Researcher: The nanobody covers a mostly helical surface of a DUF86 domain-containing protein from Bacillota, where hydrophobic side chains lie among acidic ones.

The target is: MKEHERNARILSSIISYCEQIDTTVRHFGKEYKIFLNNPIYRNAVSLCILQIGEQVGHLSDNFKLLHKEIPWRDIKLMRNIVAHRYGTVDHSITWDVVENDIPALEAFCRNILKKES

The starting nanobody is: QVQLVESGGGSVQAGGSLRLSCAASGYTSSIKGMGWFRQAPGKEREGVAALRTSTGRTYYADSVKGRFTVSLDNAKNTVYLQMNSLKPEDTALYYCAAAKWFIGDSISAESVNYWGQGTQVTVSA

The predicted pose of the binder on its target:
Amino acid sequence: MKEHERNARILSSIISYCEQIDTTVRHFGKEYKIFLNNPIYRNAVSLCILQIGEQVGHLSDNFKLLHKEIPWRDIKLMRNIVAHRYGTVDHSITWDVVENDIPALEAFCRNILKKES
Amino acid sequence: QVQLVESGGGSVQAGGSLRLSCAASGYTSSIKGMGWFRQAPGKEREGVAALRTSTGRTYYADSVKGRFTVSLDNAKNTVYLQMNSLKPEDTALYYCAAAKWFIGDSISAESVNYWGQGTQVTVSA
């Protein structure tokens, strides 16, 4: 499989996880208080964030160099926000990611795939 | 197309305070994160504090929590670093940083799009 085809599949996978987050938010409700009080909601979102970080790690180095404006390392490290490193997770940071970062990442991935189609 | 100009560095005795300022100009609407890095001689540049411009949420390195405060004056496009209880190990060249993306809880150095020229902070024992 060619590098650009592999990268396009990875971008499509990232989009899919972003869509799953959006679906989860629409299902449970777009309010931090609801998110904070529902571990099923938080777990669904957290799994998607973990998978997005994993998928970003599979993008080729050439692709990441072509798109230096994207903070690829910080996206990969998002998994640390949802991991229990101190016995607790700051769910407000996870919610910031859901509200602010996921839509921007999805839009970027869609724009790249649109240009390459 | 964003320019960052730091000011406020200087020399101070341990236990003292300094306030750094960083004025941003140009296409500042594209900036989603702002913050401060520092580099001591012989060490790698490290993140000190960051601020997400959309929410004002702030993030700090463990070594400065409780002592440093980052803030943003949106009307002036100026980010500040209030540094209290300064220690000799805070001695470094401090850089203002701006990023077009803020994802998660930090801005890594490789994700910074615009750097200031740096301002020296020296803390004597």
């Amino acid at each position: 499989m060619k590098e650009h085809e592999r990268n396009a599949r990875i971008l499509s996978s990232i989009i899919s996880y972003c869509e799953q987050i959006d679906t989860t938010v629409r299902h449970f409700g777009k309010e931090y208080k609801i998110f904070l009080n529902n571990p099923i909601y938080r777990n669904a979102v957290s799994l998607c964030i973990l998978q997005i970080g994993e998928q970003v790690g599979h993008l080729s180095d050439n692709f990441k160099l072509l798109h230096k404006e994207i903070p690829w390392r910080d996206i990969k490290l998002m998994r640390n926000i949802v991991a229990h490193r101190y016995g607790t997770v700051d769910h407000s940071i996870t919610w910031d990611v859901v509200e602010n970062d996921i839509p921007a990442l999805e839009a970027f991935c869609r724009n790249i795939l649109k240009k390459e189609s | 197309q964003v320019q960052l100009v730091e000011s406020g560095g200087g020399s101070v005795q341990a236990g003292g305070s300094l306030r750094l300022s960083c004025a941003a100009s140009g296409y500042t609407s594209s900036i989603k994160g702002m913050g401060w890095f520092r580099q001591a001689p012989g060490k790698e540049r490290e993140g000190v504090a960051a601020l997400r411009t959309s929410t004002g949420r702030t993030y700090y390195a463990d070594s400065v929590k409780g002592r440093f405060t980052v803030s943003l004056d949106n009307a002036k496009n100026t980010v500040y670093l209030q540094m209290n209880s300064l220690k000799p190990e805070d001695t470094a060249l401090y850089y203002c940083a701006a990023a077009k993306w803020f994802i998660g809880d930090s801005i890594s150095a490789e994700s910074v799009n615009y750097w200031g020229q740096g301002t020296q902070v020296t803390v004597s024992a």

Modeller: Every structure and binding effect we discuss is predicted by computation, not measured. Numbering runs sequentially along each chain, with no antibody scheme. Residues are the nanobody's unless we call them the target's.

Researcher: What does I103K+D105Y+S108N+E110Y do in CDR3?

Modeller: I103 rests against target P71, D74, I75, M78 and D101. D105 meets target I81 and I93, S108 hydrogen-bonds to target D74, and E110 touches target R73. Predicted affinity is much lower. No reliable pose emerges, and this round cannot separate the mutations.

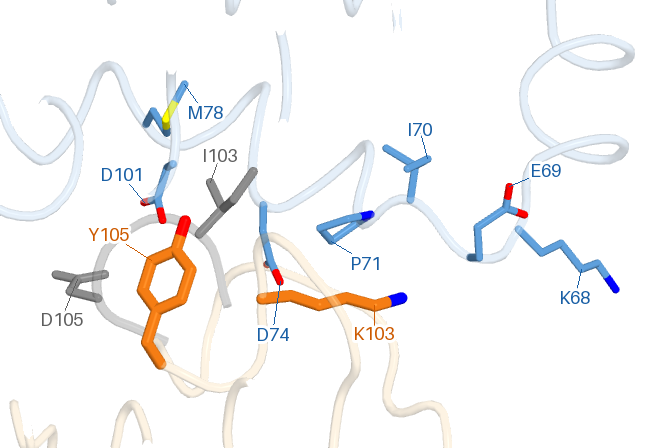
I103K and D105Y overlaid on the earlier pose near target P71, D74 and M78, with old side chains gray, new ones orange and target residues blue. The close-ups each come from a single predicted structure, whose polar contacts are dashed; some don't hold up in repeat predictions, and the text doesn't count them.

Researcher: And I103K alone, in that same patch?

Modeller: A large predicted loss, again without a trustworthy pose. Burying a charge among hydrophobic residues is probably costly, even with aspartates nearby.

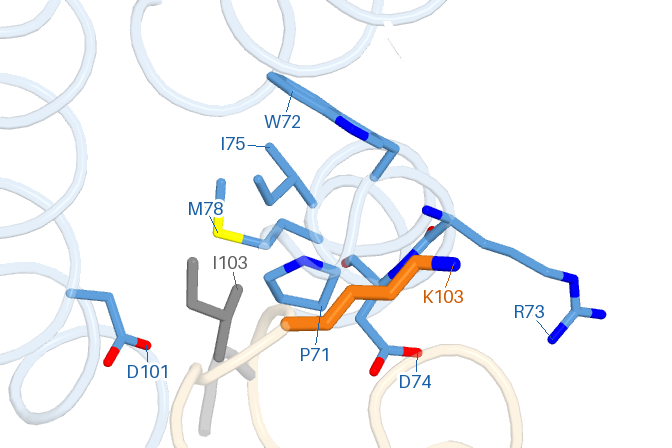
I103K overlaid on the earlier pose beside target D74, I75 and M78.

Researcher: What about S54T+R57K+F102V+G104S?

Modeller: In CDR2, S54 grazes target N100, while R57 salt-bridges target D90 and D96 and hydrogen-bonds to target S92. F102 brushes target D101, which G104 engages through a backbone hydrogen bond. The variant comes out far behind in the prediction. Its placement is uncertain, though lysine may not reproduce arginine's network.

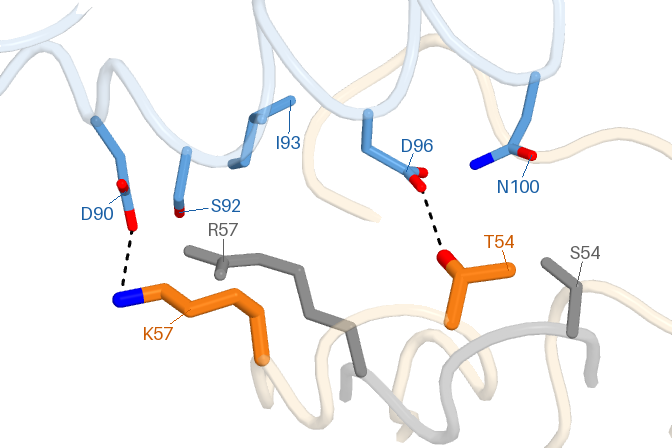
R57K and S54T with target D90, S92, D96 and N100.

Researcher: How does I103P fare, replacing the isoleucine against target I75 and M78?

Modeller: It is expected to hurt. The pose is unresolved, but proline could distort the loop and fill less space.

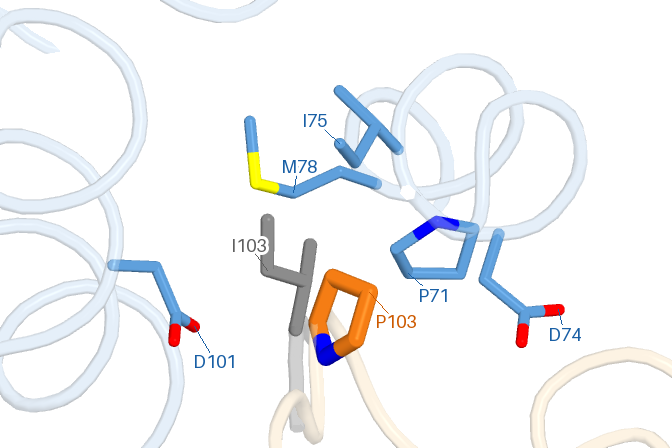
I103P with target P71, I75 and M78.

Researcher: And I103Y at the same spot?

Modeller: Predicted affinity is lower, with no dependable geometry. Perhaps the hydroxyl finds no partner in these greasy surroundings.

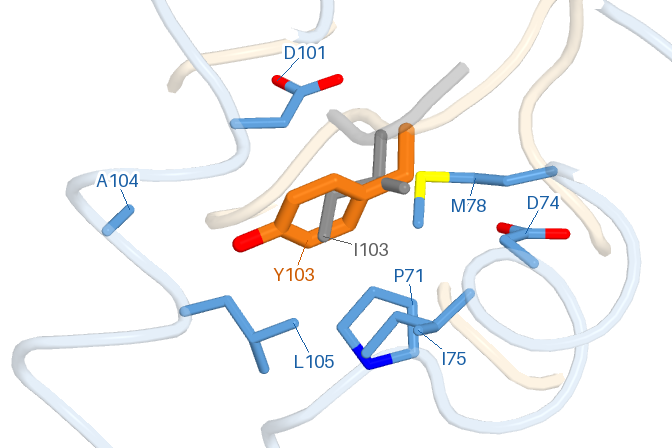
I103Y overlaid on the earlier pose near target I75, M78 and L105.

Researcher: What does I103F do there?

Modeller: The modelled interface improves, making this the parent, the design that further mutations build on. F103 keeps isoleucine's contacts and adds target L105 and F108. A nonpolar ring apparently fills the pocket better, and the contrast with tyrosine points to the hydroxyl as a liability.

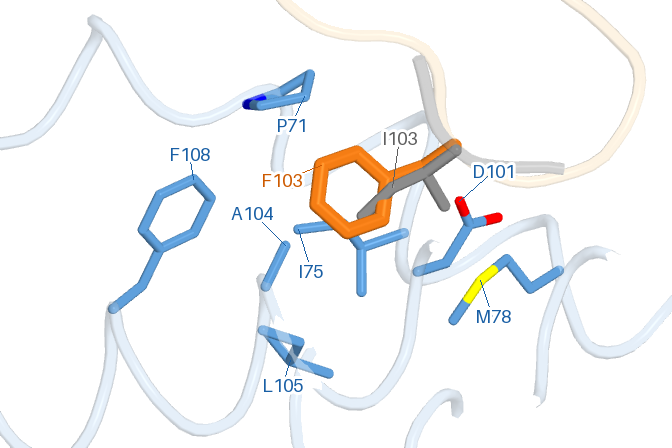
I103F with target I75, M78, L105 and F108.

Researcher: What about A99R, at a CDR3 position with no consistent target contact?

Modeller: It brings a predicted loss. R99 forms a salt bridge with target D74, but S108 loses its backbone hydrogen bond to that aspartate, possibly a poor trade.

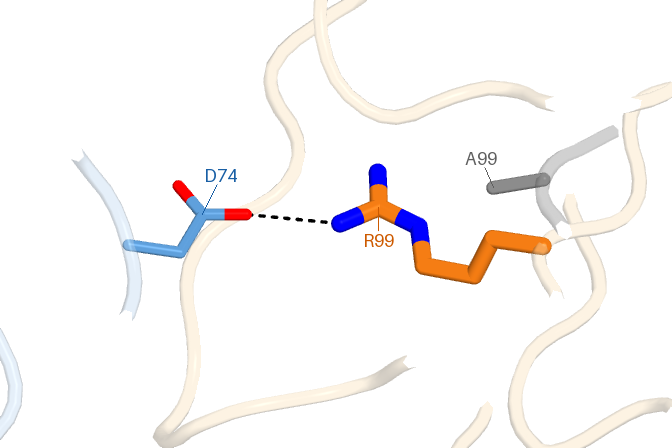
A99R with target D74.

Researcher: And R52Y+F103I+S106I+S111D?

Modeller: R52, in CDR2, salt-bridges target D96 and D101, and F103 fills the pocket. S106 skims target D74, to which S111 hydrogen-bonds. Predicted affinity is far lower, and no pose is convincing. Losing the salt bridges and ring while placing an acid near target D74 could all contribute.

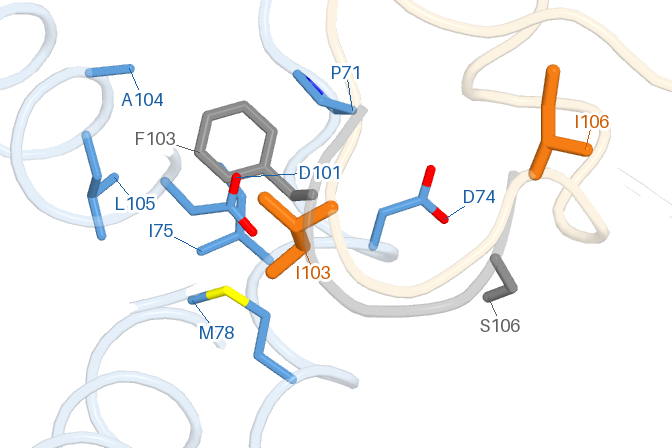
F103I and S106I overlaid on the earlier pose near target D74, I75 and M78.

Researcher: How about R52E+Y59M+F102L+G104E?

Modeller: R52 has those salt bridges, Y59 in CDR2 lies against target I93, and F102 and G104 adjoin target D101. This set is expected to hurt badly. Its contacts are uncertain, but the added glutamates plausibly repel the acidic surface.

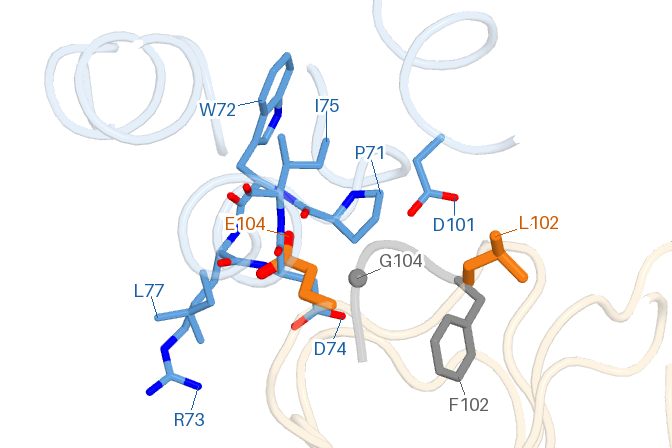
G104E and F102L overlaid on the earlier pose near target R73, D74 and D101.

Researcher: What happens with D105T, where the parent's aspartate leans on target I81?

Modeller: A predicted gain, and T105 joins F103 in the parent. Threonine touches both target I81 and I93. Being small, uncharged and methyl-bearing, it probably suits those isoleucines better than a carboxylate does.

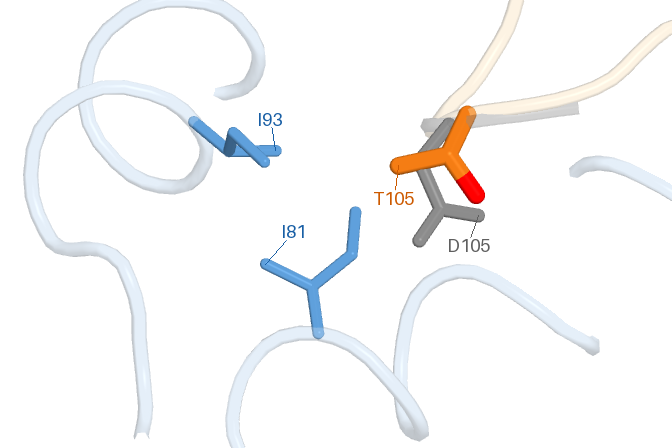
D105T with target I81 and I93.

Researcher: And V112F, at a CDR3 valine with no lasting target contact?

Modeller: The modelled interface deteriorates sharply. F112 makes no lasting contact either. W101 gains target I70 and S106 hydrogen-bonds to target D74, but Y59 loses target I93, F103 loses target F108, and S108 loses its backbone bond to target D74. The bulkier residue may shift the loop.

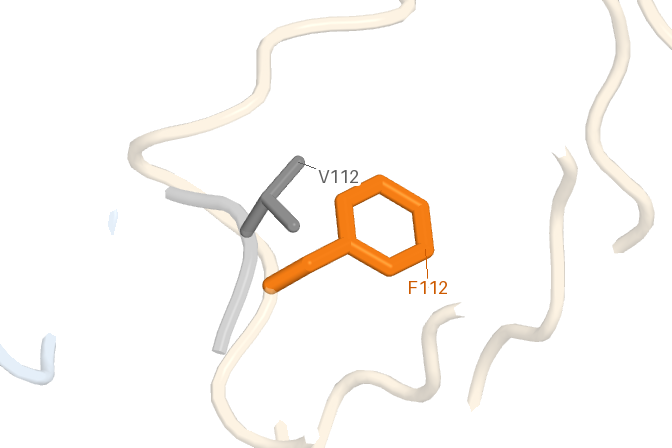
V112F, with no target residue close enough to draw.

Researcher: What does F103L do, given that the ring reaches target L105 and F108?

Modeller: It comes out far behind in the prediction. Leucine loses both contacts while keeping the others, suggesting it is too short. Y59 and W101 find new partners, but Y59 leaves target I93, T105 leaves target I81, and G104 loses its bond to target D101.

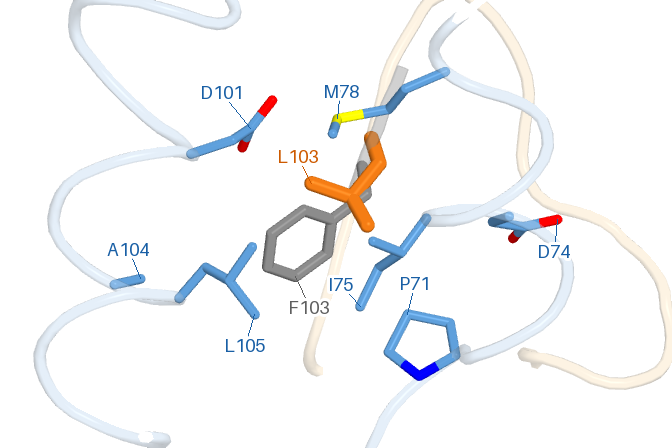
F103L with target I75, M78 and L105.

Researcher: And F103Q, in the same pocket?

Modeller: Predicted affinity is much lower, with no settled pose. A polar amide presumably cannot replace the ring's hydrophobic packing.

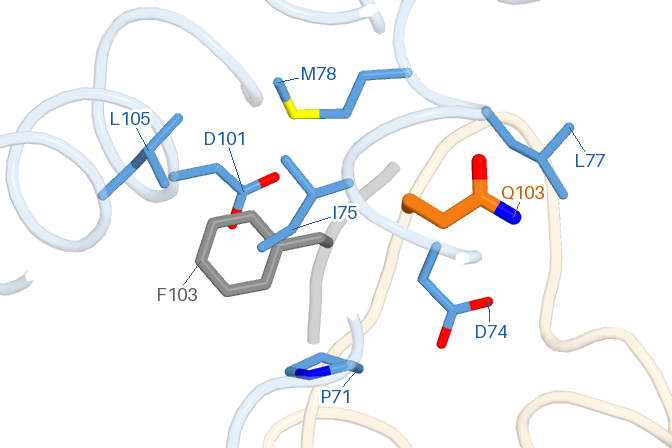
F103Q with target I75, M78 and D101.

Researcher: What about S54G+F102M+T105E+S108R?

Modeller: S54 and F102 lightly touch target N100 and D101, respectively. T105 meets target I81 and I93, and S108 hydrogen-bonds to target D74. The predicted loss is large. G54 loses contact, M102 still grazes target D101, and E105 keeps only target I93. R108 salt-bridges target D74 but crowds the like-charged target R73. Y59 and F103 also lose packing, although W101 gains some. Poorly placed charges may be responsible.

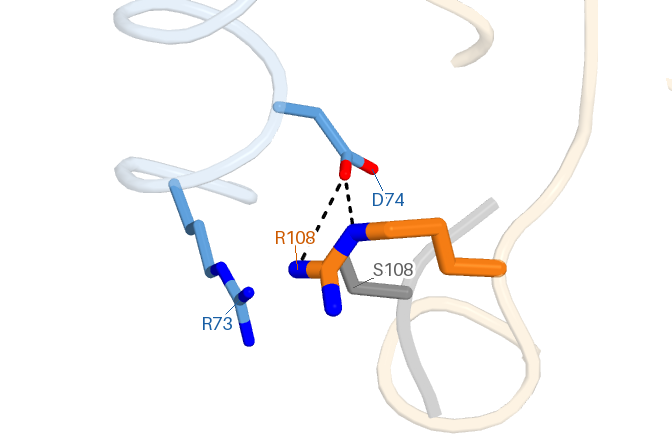
S108R with target R73 and D74.

Researcher: How does A99R+K100L+W101F+V112F fare?

Modeller: Of these CDR3 residues, only W101 has steady contacts, with target P71, A104 and F108. The combination comes out ahead in the prediction and becomes the parent. R99 salt-bridges target D74, L100 brushes target D101, and F101 lies against target I70, P71, D101, A104 and L105. F112 has no steady partner. K32 in CDR1 reaches target N100, F102 gains a backbone hydrogen bond to target D101, and F103 trades target P71 for V97. R52 loses its bridge to target D101, and Y59 its packing against target I93.

A99R and V112F each gave a predicted loss alone, so the loop may accommodate them differently here. No single mutation can take the credit.

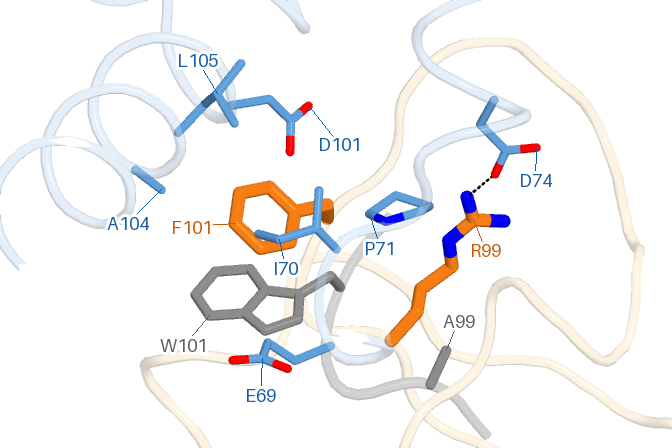
W101F and A99R with target I70, P71, D74 and L105.

Researcher: And R52L+Y59F+R99K+F102N?

Modeller: R52 and R99 salt-bridge target D96 and D74, respectively, Y59 grazes target I93, and F102 has its backbone bond to target D101. Predicted affinity is far lower. Without a reliable pose the cause is unclear, though removing R52's charge is a candidate.

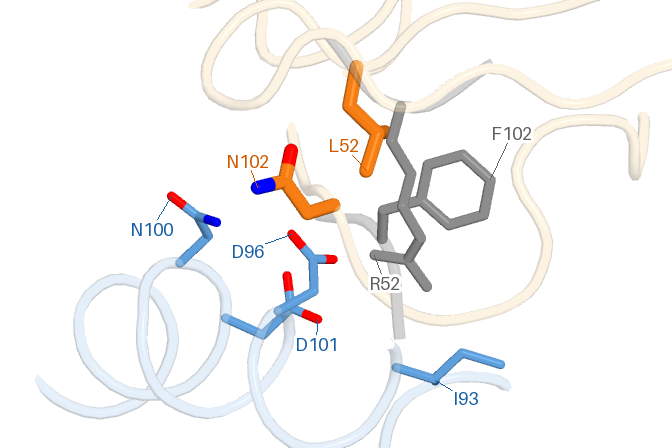
F102N and R52L with target I93, D96, N100 and D101.

Researcher: Which design is best overall?

Modeller: The one carrying A99R+K100L+W101F+I103F+D105T+V112F. Its predicted affinity is far higher than the starting design's, and its interface is modelled with confidence.

Its sequence is: QVQLVESGGGSVQAGGSLRLSCAASGYTSSIKGMGWFRQAPGKEREGVAALRTSTGRTYYADSVKGRFTVSLDNAKNTVYLQMNSLKPEDTALYYCAARLFFFGTSISAESFNYWGQGTQVTVSA

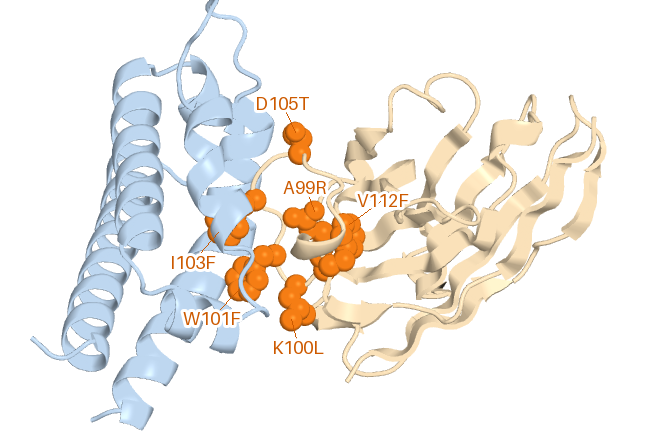
The whole final complex, with the target pale blue, the nanobody pale orange and side chains that differ from the start as orange spheres.

Researcher: So what does this target want from a binder?

Modeller: The predictions favor a hydrophobic CDR3 core. Phenylalanine at 103, against target I75, M78 and V97, is preferred to every aliphatic, polar or charged alternative tried, and even to tyrosine. Position 105 favors small, neutral threonine beside target I93. F101 covers target I70, P71 and L105, though its support comes only from a combination.

Around that core, the favored design pairs R52, R57 and R99 with target D96, D90 and D74, respectively, while S54 and S111 add hydrogen bonds. The predictions argue against polarity at 103 and, less directly, against acids facing the target's aspartates, arginine beside target R73, or replacing G104 and the CDR2 arginines. They favor R99 and F112 only together with the other loop mutations, so a new salt bridge is best judged by what it displaces.